Client: The target is N-acetylglucosamine-induced protein 1 from Sordariomycetes: MGDNPTSAAQTPPADPPFPLTDVDKWVLSQTDEEFKYHDWDDMKKIIGLILFIAENNLSVLKRKPSDLRKYMKWTVEIKAQYGSMTNYLMACLLPKAWGTPPFKPASNIPFEDPSDYRVLLNDWPYGMTPNMAHIVVWSRTPIEIDNEKGDLTPESRRIVSDFVGRFFVERLGPQGSDKVLWFKNWVALQSVRALEHIHVIVRDVEKDILDEWTKELDCHRL

The starting design is a 66-residue minibinder: SSIDAEIEKTLDRIQYRYDGILSPEAMEKLRKALYKLFKAPPKEYQELFSDLYDLLMEIVEKARRQ

Where does it sit?

Consultant: Binder helices 1 and 3 make most of the contact. Helix 1 lies against target F52, E55 and K149. Helix 3 covers a hydrophobic patch of target I46, L49, I53, L58 and V60, with W26, D42 and K45 nearby. All structures and binding effects here are computed estimates, untested by experiment. Each design is compared with the template, the best design so far, and its mutations carry forward only if it replaces that template.

Client: Binder E6, in helix 1, rests against the like-charged target E55. What does E6R do?

Consultant: Predicted binding is essentially unchanged, so the template stays. R6 hydrogen-bonds to target N56 instead, which suggests the charge repulsion costs little.

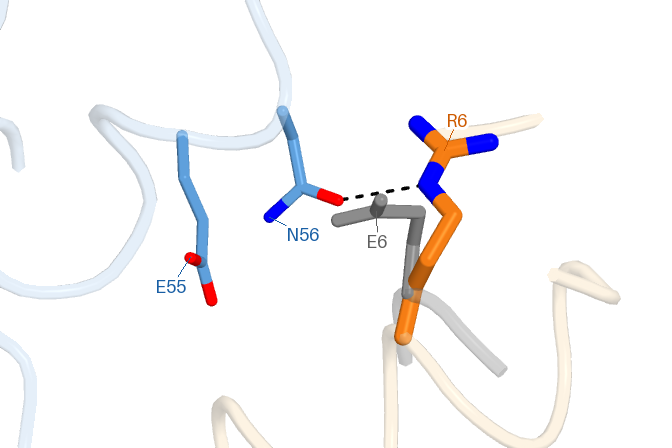
Binder mutation E6R near target E55 and N56, with the old side chain gray, the new one orange and target residues blue. Only one of the repeated predictions is pictured each time, with dashes for its possible hydrogen bonds; the discussion ignores those that don't recur across predictions.

Client: I14, also in helix 1, packs against target F52. What about I14K?

Consultant: That design is predicted to bind more weakly. K14 still touches F52 and hydrogen-bonds to the target backbone at L51, K149 and G150, but binder T10 and R13 lose their bonds to the F52 backbone. A charged side chain probably suits this aromatic neighbor less well.

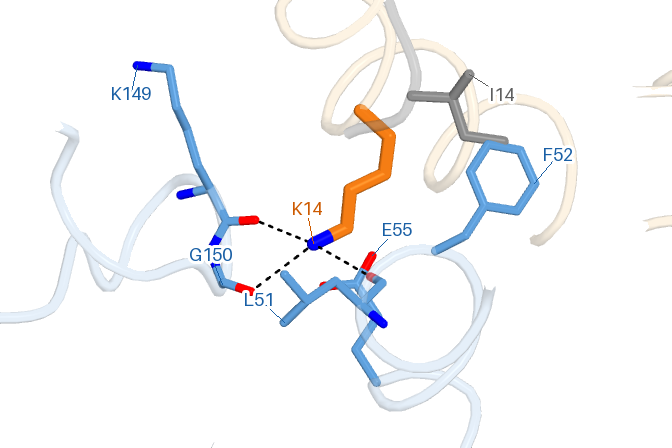
I14K with target L51, F52, K149 and G150.

Client: Binder F49, in helix 3, sits on target I46, L49, I53 and V60. How does F49M fare?

Consultant: It is predicted to bind more tightly and becomes the template. M49 touches the same residues, so the contacts alone don't explain the gain. Flexible methionine may fit this aliphatic patch better than a rigid ring.

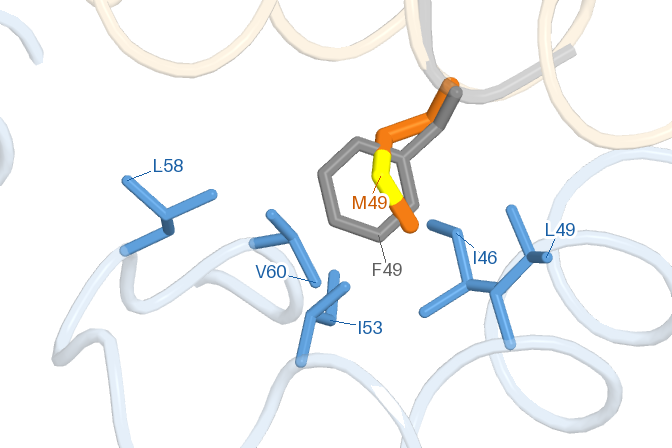
F49M with target I46, L49, I53 and V60.

Client: In that helix, binder K43 lies on target W26, while Q46 touches target K36 and hydrogen-bonds to D42 and K62. What happens with K43E and Q46L?

Consultant: The pair is predicted to bind more tightly, and both mutations carry forward. E43 stays on W26. L46 gives up the hydrogen bonds and packs against target K36, H38, D42 and I46. Extending the hydrophobic face plausibly helps, though neither mutation can be credited separately.

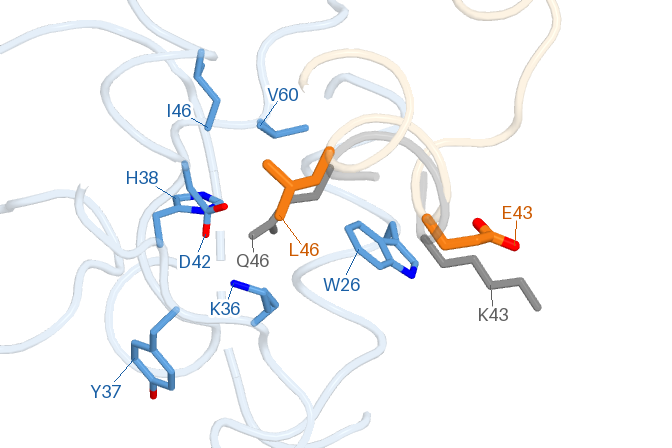
Q46L and K43E with target W26, K36, H38, D42 and I46.

Client: Binder R13, in helix 1, touches target F52, forms a salt bridge with E55 and bonds to the K149 backbone. And R13Y?

Consultant: The prediction is weaker binding. Y13 packs on target L51, F52 and K149 and hydrogen-bonds to D151. That apparently fails to replace arginine's charge pairing and backbone bond.

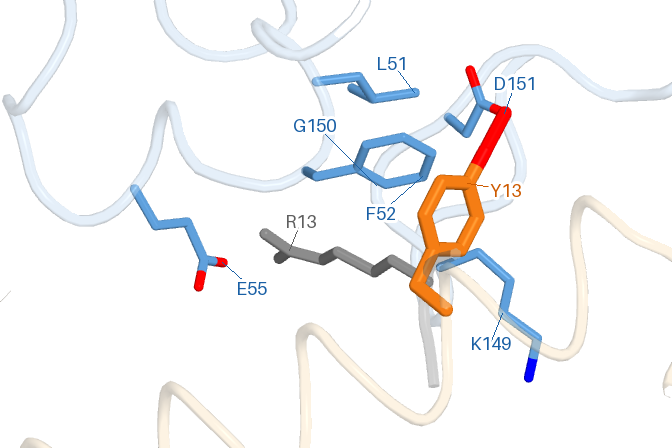
R13Y with target L51, F52, E55, K149 and D151.

Client: In the template, binder M49 contacts target L49, I53, L58 and V60. What does M49A do?

Consultant: It is predicted to bind more weakly. A49 only grazes target L49, so alanine is probably too short to cover the hydrophobic patch.

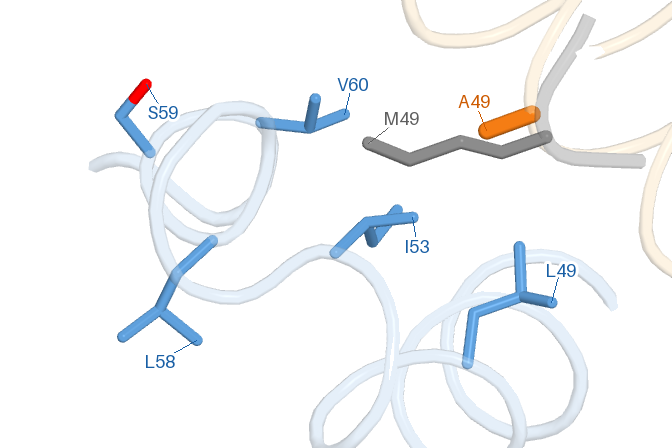
M49A with target L49, I53, L58 and V60.

Client: Binder Y45, a helical turn away, packs on target V23, L58 and V60. What if Y45R accompanies M49A, at that same methionine?

Consultant: Predicted binding is about level with the template, which stays. A49 still makes only glancing contact, while R45 keeps V23 and forms a salt bridge with target D22. Since M49A alone loses ground, Y45R appears to compensate, perhaps through that bridge.

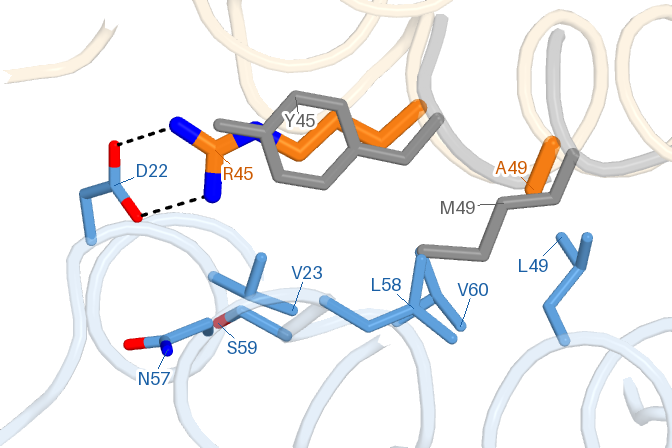
Y45R and M49A with target D22, V23, L49, L58 and V60.

Client: In helix 1, T10 touches target F52, and Y16 hydrogen-bonds to target D146 and packs on K149 and D151. In helix 3, D54 pairs with target K45. How about T10V, Y16F and D54E?

Consultant: Together they are predicted to bind much more weakly. V10 adds contact with target I53, and E54 keeps the salt bridge. F16 retains only K149, lacking the hydroxyl that reaches D146. Losing a polar group beside this charged loop may matter, but any of the three could contribute.

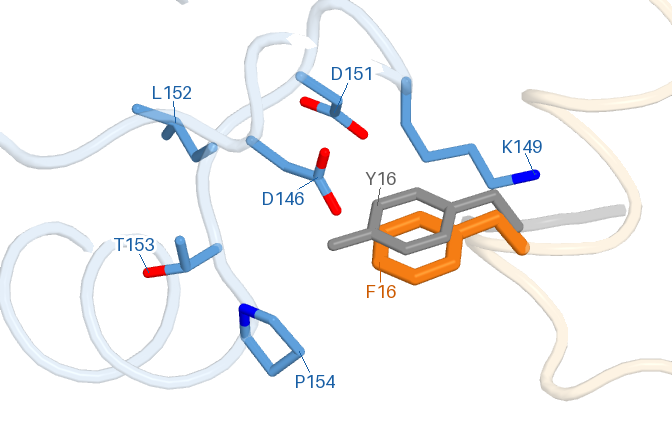
Y16F with target D146, K149 and D151.

Client: Binder I3, early in helix 1, has no lasting target contact, and M49 lies on the hydrophobic patch. What about I3V with M49A?

Consultant: This design is predicted to bind more weakly. V3 likewise makes no stable contact, and A49 just brushes target L49 and V60. The result resembles M49A alone, so lost packing is the likely cause.

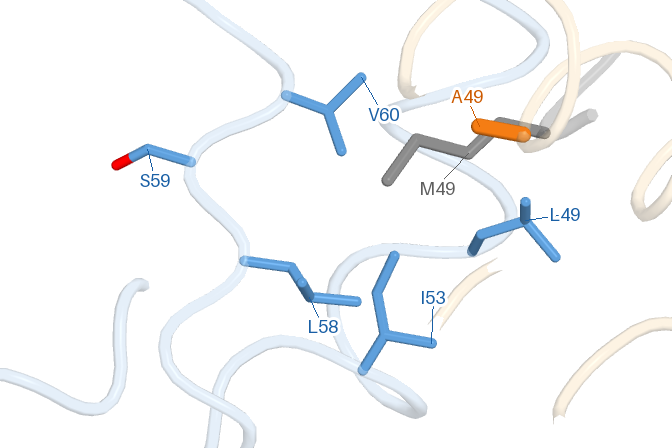
M49A with target L49, I53, L58 and V60.

Client: Binder E6 now hydrogen-bonds to target N56, I14 rests on F52, and P42, in helix 3, packs on D22, V23 and W26. What do E6D, I14D and P42D give?

Consultant: Far weaker predicted binding, with no reliable placement of the binder, so new contacts can't be described. Aspartate would put charge against hydrophobic surfaces at binder positions 14 and 42, the latter also near target D22. Either could be costly.

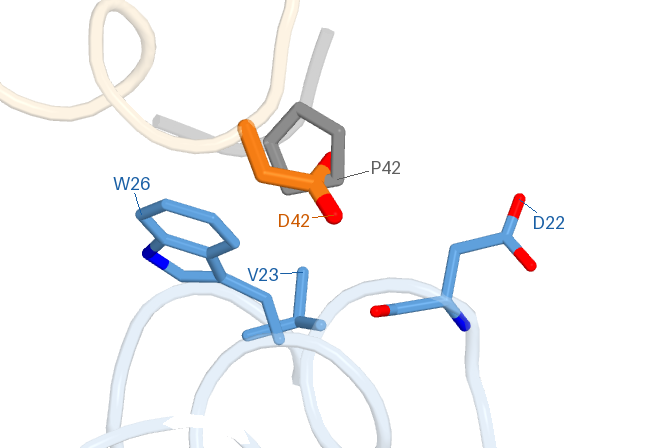
P42D with target D22, V23 and W26.

Client: Binder L37, in helix 2, touches target L58. How does L37Y do?

Consultant: It is predicted to bind much more weakly. Y37 lies against target I53 and V60 instead, and binder R13 loses its salt bridge to E55. The bulky ring may shift how the helices sit on the target.

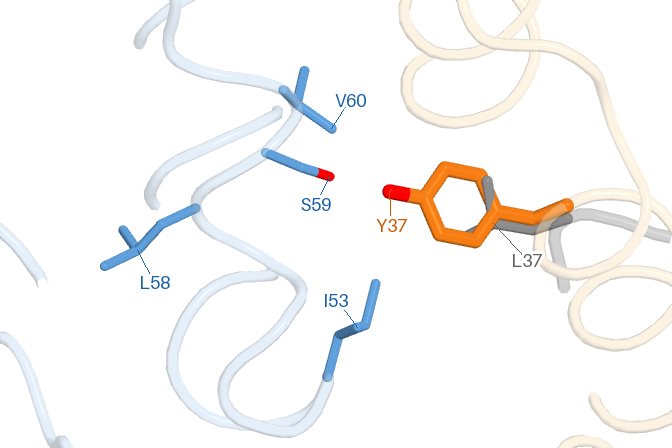
L37Y with target I53, L58 and V60.

Client: Binder R17, in helix 1, touches target F52 and the like-charged R157. F38, in helix 2, contacts target N56 and L58, and M49 covers the patch. What about R17K, F38L and M49F?

Consultant: Binding is predicted to be much weaker. K17 keeps only F52 and L38 only L58, while F49 trades target L58 for I46. Restoring phenylalanine probably undoes the earlier gain, and the smaller side chains at 17 and 38 may add to the loss.

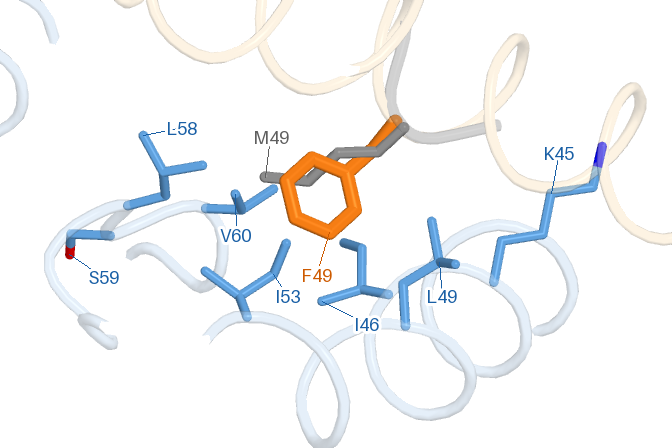
M49F with target I46, L49, I53, L58 and V60.

Client: Binder L52, in helix 3, packs against target L49. And L52K?

Consultant: That single mutation is predicted to weaken binding greatly. K52 still touches L49, but binder L37 loses target L58 and R13 loses its bridge to E55. A charge is probably hard to accommodate in this hydrophobic environment.

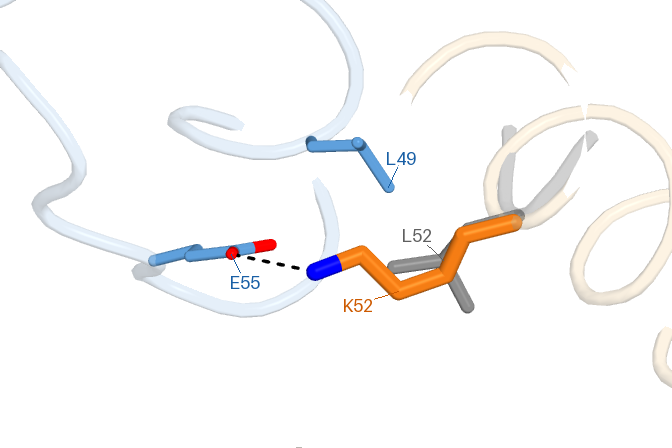
L52K with target L49 and E55.

Client: In helix 1, K9 forms a salt bridge with target E55 and I14 touches F52. In helix 3, Y53 lies along target K45, G48 and L49. What happens with K9N, I14V and Y53E?

Consultant: The design is predicted to bind far more weakly. N9 has no stable partner, V14 stays on F52, and E53 keeps K45 and L49 but loses G48. The missing bridge and reduced hydrophobic cover could both contribute.

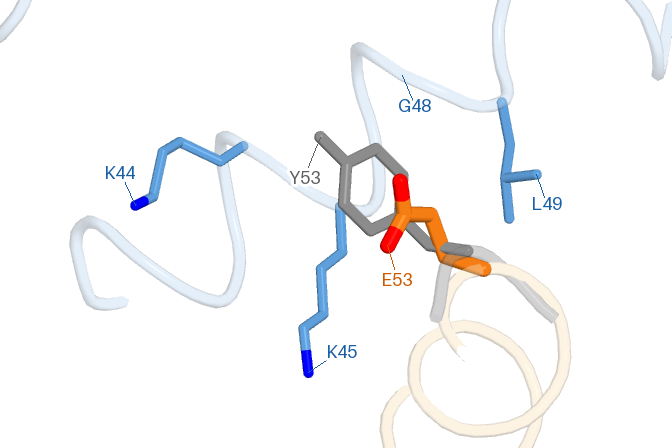
Y53E with target K45, G48 and L49.

Client: Take binder M49 on the patch and Y53 along that same target helix. What do M49F and Y53H do?

Consultant: They are predicted to bind much more weakly. F49 again swaps target L58 for I46, and H53 keeps K45 and L49 but misses G48. Tyrosine's larger ring may cover the surface beside this glycine better, although M49F probably shares the blame.

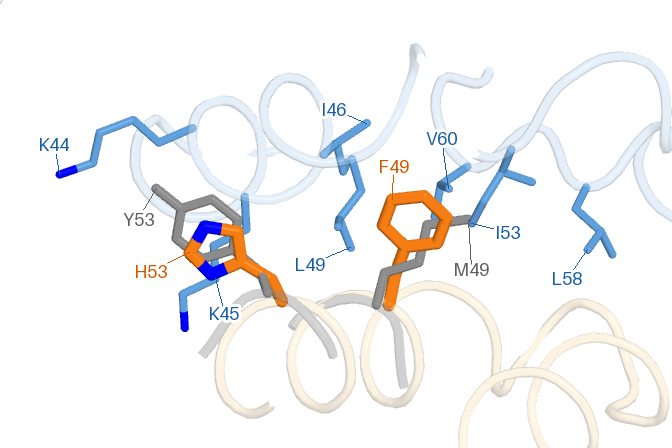
M49F and Y53H with target K45, I46, L49, I53 and V60.

Client: Binder Y16 contacts target D146, K149 and D151, R17 touches F52 and R157, and Y45 packs on V23, L58 and V60. What about Y16D, R17Y and Y45H?

Consultant: This combination is predicted to bind more tightly and becomes the template. D16 forms a salt bridge with target K149. Y17 packs on L51 and F52, removing the like-charge pairing with R157. H45 keeps L58 and hydrogen-bonds to both the side chain and backbone of S59. Each offers a plausible gain, but their shares are unknown.

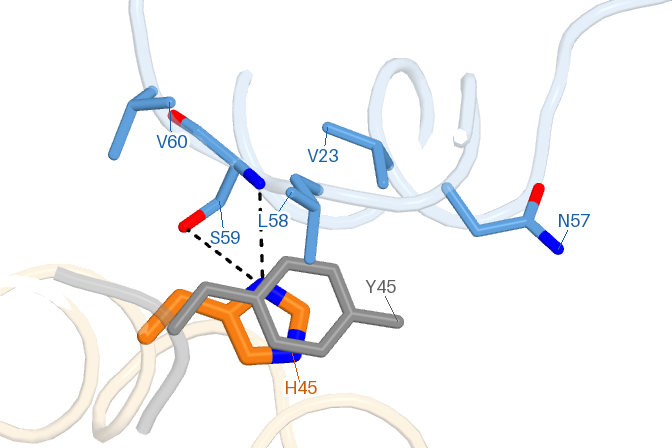
Y45H with target V23, L58, S59 and V60.

Client: Which design is best overall?

Consultant: That last one, carrying Y16D, R17Y, K43E, Y45H, Q46L and F49M. It is predicted to bind much more tightly than the start, with a confidently modeled interface. Its sequence is: SSIDAEIEKTLDRIQDYYDGILSPEAMEKLRKALYKLFKAPPEEHLELMSDLYDLLMEIVEKARRQ

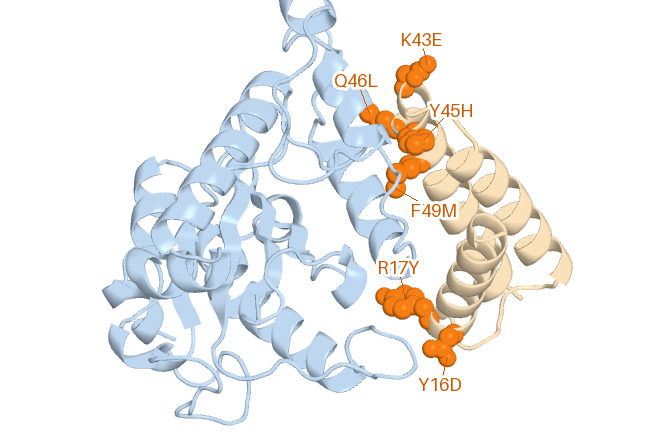
The final complex, with the target pale blue, the binder pale orange and side chains that differ from the start as orange spheres.

Client: So what does this target want from a binder?

Consultant: The predictions favor close hydrophobic packing with well-placed polar partners around it. On the patch around target L49 and L58, they favor methionine at binder 49 and leucine at 37 and 52. Around target F52, they favor isoleucine at binder 14 and arginine at 13. Those preferences rest on single mutations.

From combined mutations, and so less certainly, they favor leucine at binder 46, tyrosine at 17 and 53, aspartate at 16 facing target K149, and a side chain at 45 with a polar partner, such as histidine with target S59. Binder 6 tolerates either charge.

They disfavor charge at binder 14 or 52, tyrosine at 13 or 37, and alanine or phenylalanine at 49. Extra hydrogen bonds, as with I14K, need not make up for a poor match to a hydrophobic surface.